# A minibinder against a Nudix hydrolase domain

The surface our binder covers is a patch of largely hydrophobic strands, bordered by a polar loop that runs into a helix. It belongs to a Nudix hydrolase domain-containing protein from Anaerolineales.

Here is the target: MATIVCYDIHGNAVPVAAEAITFRPAVYGIFIENNQVLLQKQAQTDLWHPPGTMLTTSDPPTQVIRHYFRQITGLTPVIGSLLFVEDQYFLDEERRAWKLSAMYYGLERPLTTATSLTESEEASQTQWVPLTELQREQFQFGYEAVQAGKLQQKL

And here is the starting minibinder, 72 residues long: MSVREEVKRMIEELERLARSPDATPSAREILSAAIQYRSRFLDDGGDLEEYRGQAQALARNAIAFFELAKRR

Predicted starting complex, target first:
Amino acid sequence: MATIVCYDIHGNAVPVAAEAITFRPAVYGIFIENNQVLLQKQAQTDLWHPPGTMLTTSDPPTQVIRHYFRQITGLTPVIGSLLFVEDQYFLDEERRAWKLSAMYYGLERPLTTATSLTESEEASQTQWVPLTELQREQFQFGYEAVQAGKLQQKL
Amino acid sequence: MSVREEVKRMIEELERLARSPDATPSAREILSAAIQYRSRFLDDGGDLEEYRGQAQALARNAIAFFELAKRR
Repeated sequence: MATIVCYDIHGNAVPVAAEAITFRPAVYGIFIENNQVLLQKQAQTDLWHPPGTMLTTSDPPTQVIRHYFRQITGLTPVIGSLLFVEDQYFLDEERRAWKLSAMYYGLERPLTTATSLTESEEASQTQWVPLTELQREQFQFGYEAVQAGKLQQKL
Repeated sequence: MSVREEVKRMIEELERLARSPDATPSAREILSAAIQYRSRFLDDGGDLEEYRGQAQALARNAIAFFELAKRR
């Protein structure tokens, strides 16, 4: 029987039968300003990840990430290029196993918006993190996508 | 069959699915992303081996999502 390692909400590795895994796409945003990246912290593991969510079957990924990012920051971003892709395997709170096709888009502040981001660490669990301080061990996922976004800023 | 020919064949399949009347807006956008991502390595000479596997996985996932979404 083939098994795939999935990670539960506490970060524990759980082998799961491949047949029990449900597939969904997921979309994340990489928003870099002033040499800092906006990240969320996974409460159970205390590790960083970019903001994002799983897709339903109806809404396009760029619309989903635009809406999600506005919900957590108050800013409707401009959607840039697809920076990085990867597969993620996890168990949700109901112990259902998922394979996510994760797509990471660059996000930018619209030219017409001068307003500072509305940030509440209590409400959104977001934080600006300096790009120079990032280490892979601090990330639940998405470290490589942040590195891709960092590289694109230098071009 | 060469890797280049396999990549071209995969892109043609993704394009066919993206033009299908069965494609939802979500599936069409994901298929377009997969085409763009896969084409990058074809046009850029394909030197970045680390991204080849990821591009192939995204293409296969885009097809799987097309099938998933159209059942709705």

The binder's second helix lies along the target's Ser58 to Thr62, while its third crosses Phe23, Val85, Ser101 and Met103. Every structure and binding outcome we discuss is predicted, not measured. Each candidate is compared with its parent, the best design so far.

## The loop edge and the central strands

We begin with Ser26 to His and Glu29 to Trp in the binder, which are expected to lower affinity sharply. In the parent, Ser26 hydrogen-bonds to the backbone of target Asp59, and Glu29 to target Thr62. Bulky rings may fit this edge poorly, but the candidate has no reliable bound structure to inspect.

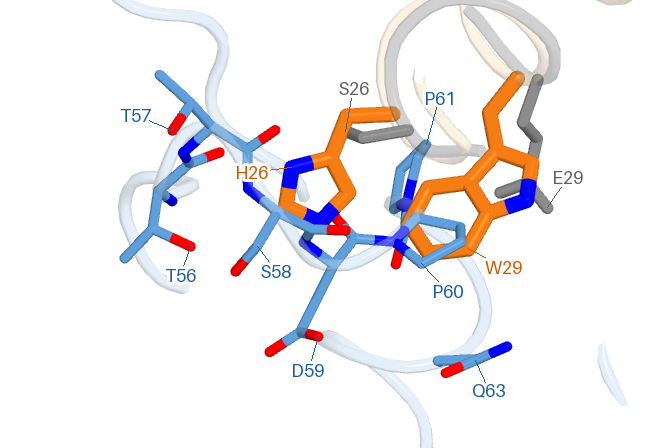
Ser26 to His and Glu29 to Trp overlaid on the parent's pose near target Asp59 and Pro60, with old side chains gray, new ones orange and target residues blue. Only one of the repeated predictions is pictured each time, with dashes for its possible hydrogen bonds; the description keeps to bonds found in a majority of the models.

The form with Thr24 to Val and Asn61 to Lys is predicted to perform far worse than the parent. Binder Thr24 only grazes the target, whereas Asn61 hydrogen-bonds to target Asp87, Lys99 and Ser101. Repulsion from Lys99 is possible, though the candidate's placement is uncertain.

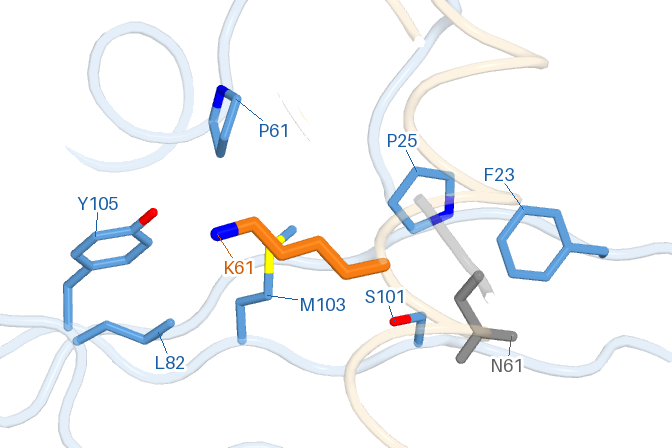
Asn61 to Lys on the parent's pose, near target Phe23, Ser101 and Met103.

The computed consequence of Ser26 to Ala with Asn61 to Arg is greatly weakened binding. Alanine drops a hydrogen-bonding hydroxyl, and arginine again brings positive charge toward target Lys99. Neither change is isolated, and no convincing complex emerges.

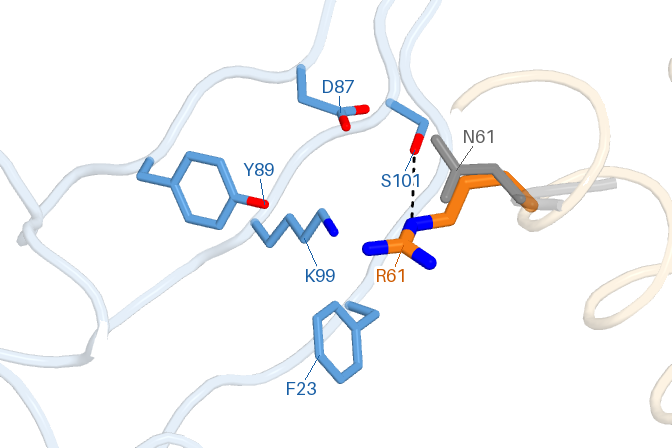
Asn61 to Arg, with target Phe23, Asp87 and Lys99.

## The flanks of the strand patch

The variant with Gln54 to Tyr and Ala64 to Met loses much of its predicted affinity. Binder Gln54 rests against target Phe84 and Val85, and Ala64 against target Phe23. Both replacements are larger, so we might suspect crowding, but their contacts are unresolved.

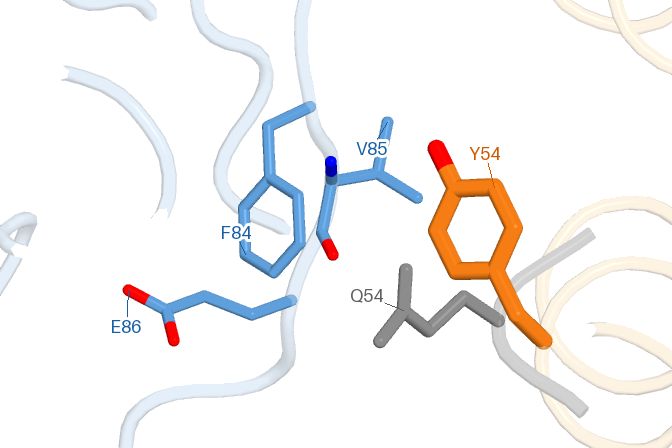
Gln54 to Tyr on the parent's pose, near target Phe84 and Val85.

Gln54 to Leu and Leu58 to Tyr are expected to lower affinity steeply. Binder Leu58 sits on target Val85 and Met103, a greasy spot that may lack room for tyrosine's ring and hydroxyl. That remains an inference, since the candidate cannot be placed reliably.

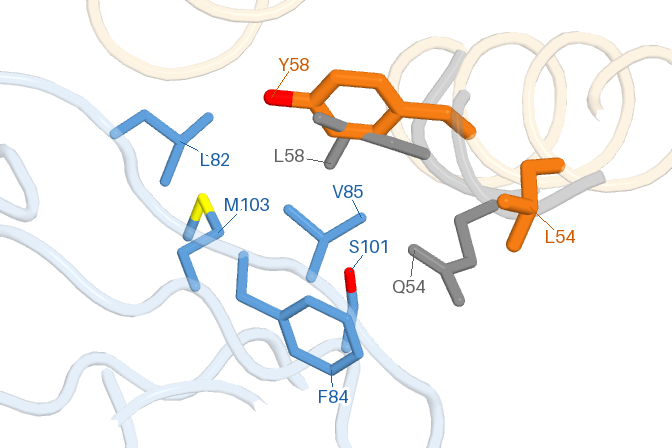
Gln54 to Leu and Leu58 to Tyr on the parent's pose, near target Phe84, Val85 and Met103.

With Ala57 to Tyr and Arg72 to Tyr, the modelled binder performs far worse than the parent. Its Ala57 originally just brushes target Asp87, and its Arg72 touches target Thr57 close to the positive Arg24. Removing that repulsion sounds helpful, yet the pair yields no clear binding mode.

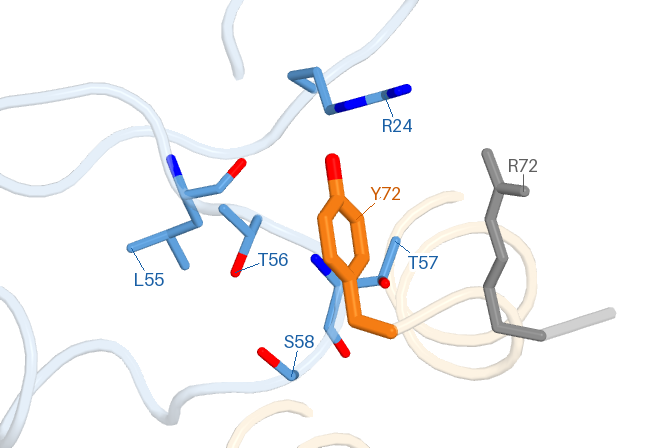
Arg72 to Tyr on the parent's pose, near target Arg24 and Thr57.

For Tyr37 to Trp with Leu58 to Ile, the predicted result is much weaker binding. Binder Tyr37 leans on target Leu82, near the patch under binder Leu58. Both changes alter shape while keeping similar chemistry, and without a trustworthy complex the loss goes unexplained.

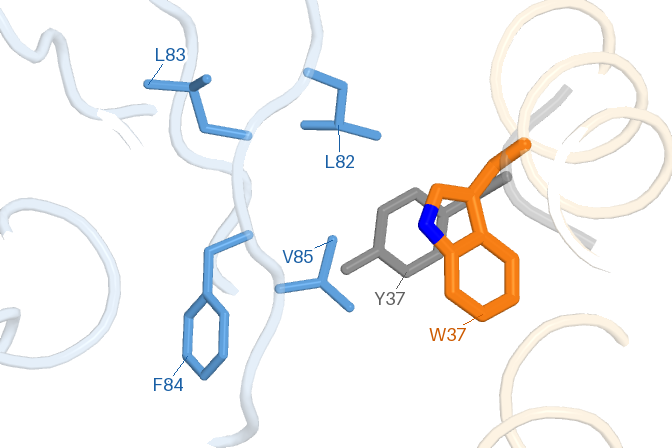
Tyr37 to Trp on the parent's pose, near target Leu82 and Phe84.

The candidate combining Leu58 to Tyr and Arg72 to Tyr loses predicted affinity heavily and finds no definite position. Contacts with target Val85, Met103 and Thr57 are at stake. We have seen each tyrosine before, but never alone, so either could be responsible.

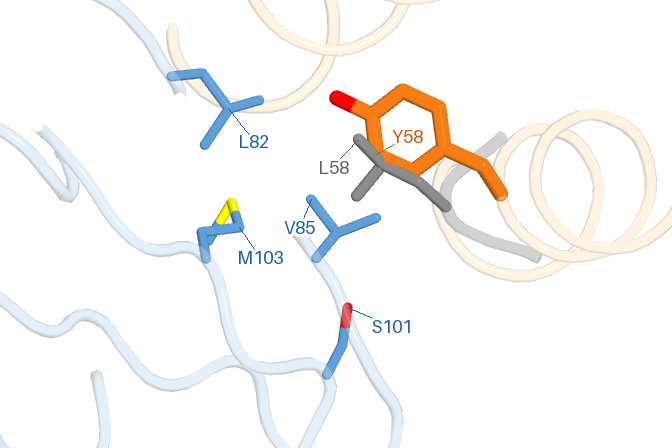
Leu58 to Tyr on the parent's pose, near target Val85 and Met103.

## Around target Phe23 and Pro25

Gln54 to Leu and Phe65 to Val are expected to reduce affinity severely. Binder Phe65 spans target Phe23, Pro25 and Thr57. Valine probably cannot reach across that surface, although the new arrangement is uncertain. Our parent is still the starting design.

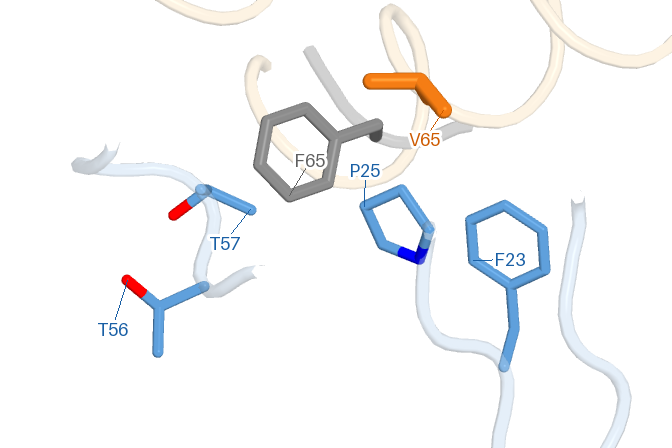
Phe65 to Val, with target Phe23, Pro25 and Thr57.

The form with Ser26 to Ala and Asn61 to Phe is predicted to perform better than the parent. Binder Ala26 stays against target Ser58 and Asp59 without the hydrogen bond. Phe61 gives up asparagine's hydrogen bonds, keeps touching target Phe23 and Ser101, and adds Pro25, Leu55 and Met103. Binder Gln54 also gains a hydrogen bond to the backbone of target Val85.

We already saw Ala26 paired with Arg61, so phenylalanine makes the difference between those candidates, plausibly by burying hydrophobic surface. Both changes carry forward.

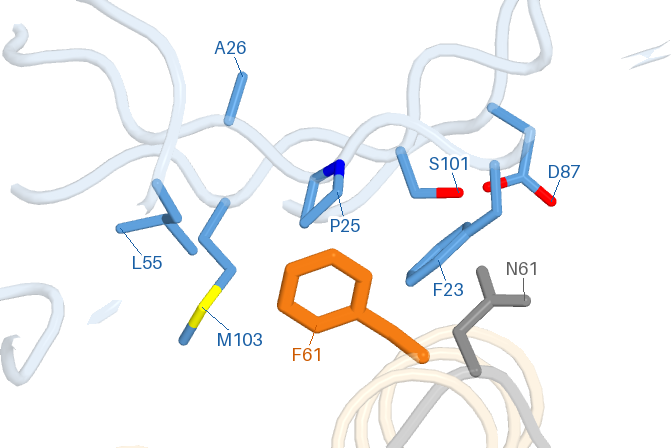
Asn61 to Phe, with target Phe23, Pro25, Leu55 and Met103.

The computed consequence of Phe61 to His with Arg72 to His is far weaker binding, with no dependable placement. In this parent, Arg72 hydrogen-bonds to target Thr57. Losing that may matter, and a smaller, polar ring at binder position 61 probably suits its hydrophobic neighbours less well.

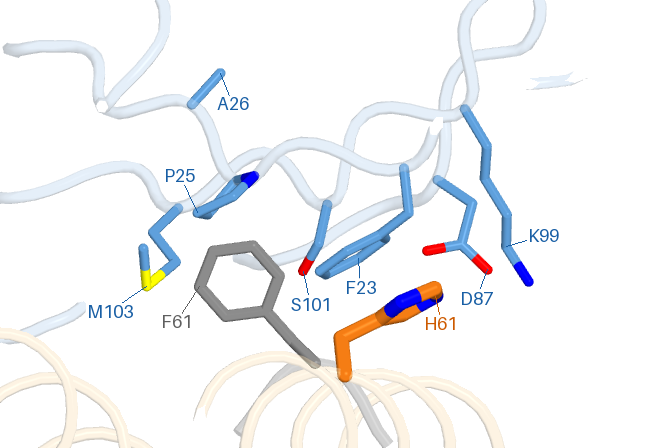
Phe61 to His, with target Phe23, Pro25 and Met103.

## From target Val85 to Lys99

The variant with Arg38 to His and Leu58 to Val gains predicted affinity. Binder position 38 has no lasting target contact either way. Val58 keeps leucine's contacts with target Leu82 and Val85, while binder Phe61 trades target Leu55 for Val85. Perhaps the smaller side chain lets the helix settle differently, but we cannot divide the credit. We keep both.

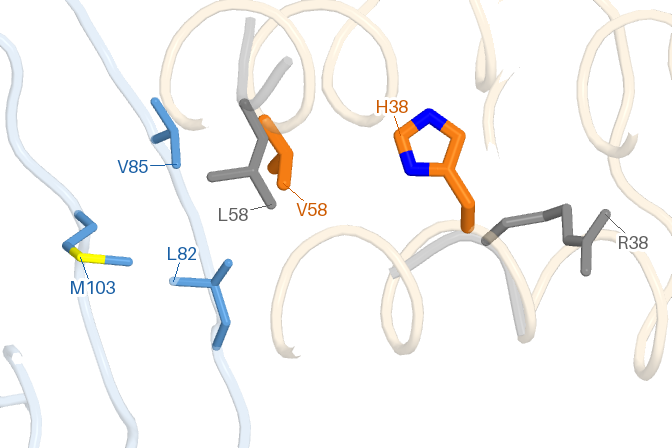
Leu58 to Val and Arg38 to His, with target Leu82, Val85 and Met103.

Tyr51 to Gln and Ala64 to Glu are expected to raise affinity. Neither residue at binder position 51 engages the target steadily. Glu64 touches target Phe23, as alanine did, and adds a salt bridge to Lys99. That is the likely, though unisolated, explanation, and both changes join the parent.

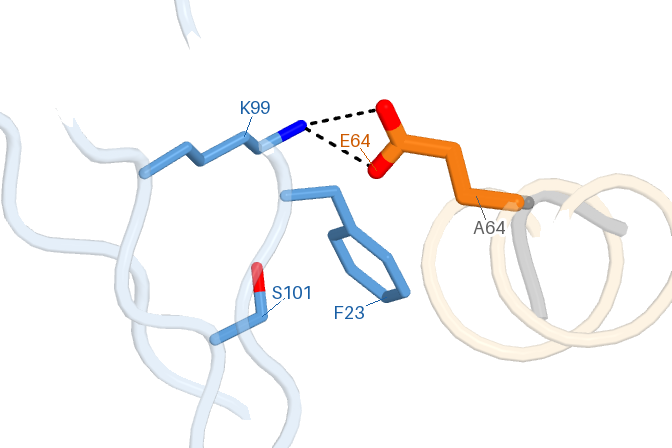
Ala64 to Glu, with target Phe23 and Lys99.

With Arg60 to Tyr and Glu64 to Lys, the modelled binder performs worse than the parent. Tyr60 removes a positive charge near target Lys99 but makes no stable contact. Lys64 still touches target Phe23 but loses the salt bridge, which may outweigh that relief. The parent stays.

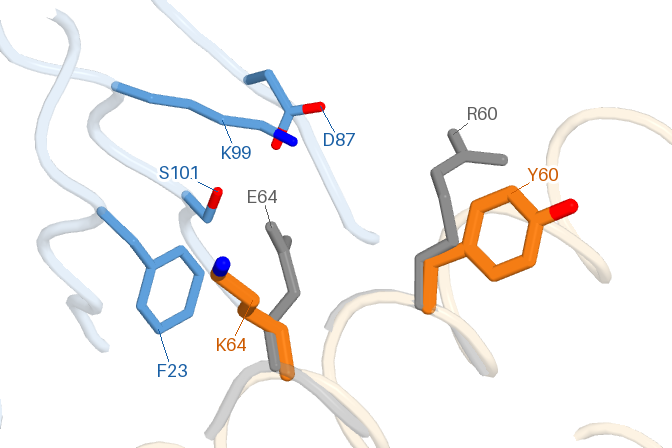
Glu64 to Lys and Arg60 to Tyr, with target Phe23, Asp87 and Lys99.

## The loop edge and beyond

For Ala26 to Val with Glu29 to Ser, the prediction is roughly preserved binding. Binder Val26 reaches beyond target Asp59 to Ser58 and Pro60. Binder Ser29 loses the hydrogen bonds to target Thr62 and only skims Pro60 and Pro61. Gains and losses may cancel, and neither change is kept.

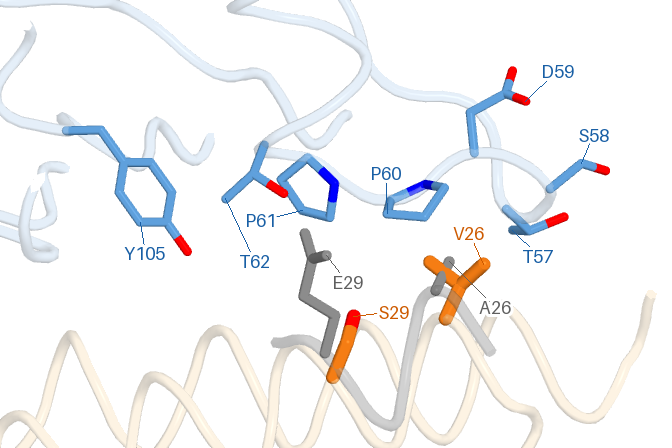
Ala26 to Val and Glu29 to Ser, with target Asp59, Pro60 and Thr62.

The variant with Arg9 to Ala and Gln36 to Ala keeps about the same predicted affinity. Neither binder position contacts the target consistently, before or after, which fits that result. The parent is retained.

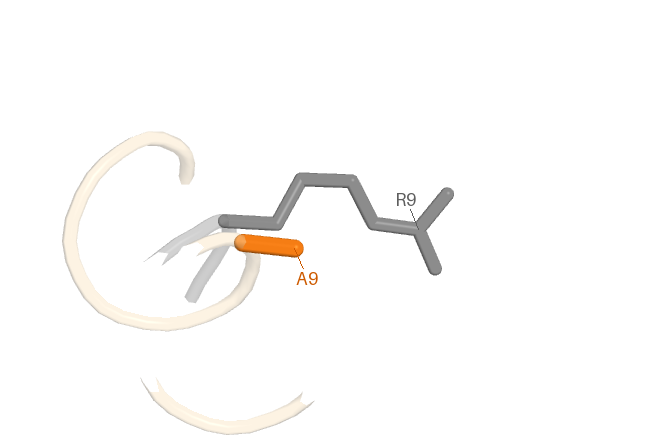
Arg9 to Ala, with no target residue close enough to draw.

## The whole interface

The best design carries Ala26, His38, Gln51, Val58, Phe61 and Glu64, and is predicted to bind far better than the start.

Its sequence is: MSVREEVKRMIEELERLARSPDATPAAREILSAAIQYHSRFLDDGGDLEEQRGQAQAVARFAIEFFELAKRR

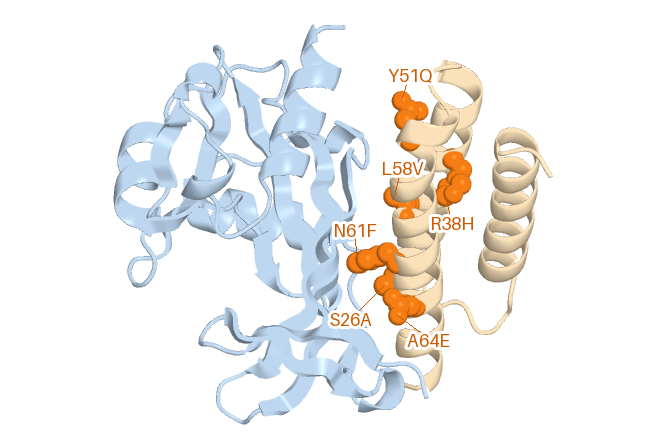
The final complex, with the target pale blue, the binder pale orange and side chains that differ from the start as orange spheres.

So what does this target want? The predictions favor a hydrophobic centre on the binder's third helix: Phe61 over target Phe23, Pro25 and Met103, supported by binder Phe65 and Leu68, with a compact Val58 against target Leu82 and Val85.

Around that centre, they favor an acidic residue at binder position 64 for target Lys99, and Gln54 for the backbone of target Val85. At the loop edge, binder Ala26 with Glu29 does about as well as Val26 with Ser29.

They disfavor lysine, arginine or histidine at binder position 61, tyrosine at 58, lysine at 64, valine at 65, and large rings at 26 and 29. Each of those warnings comes from paired changes, so treat it as a lead to test.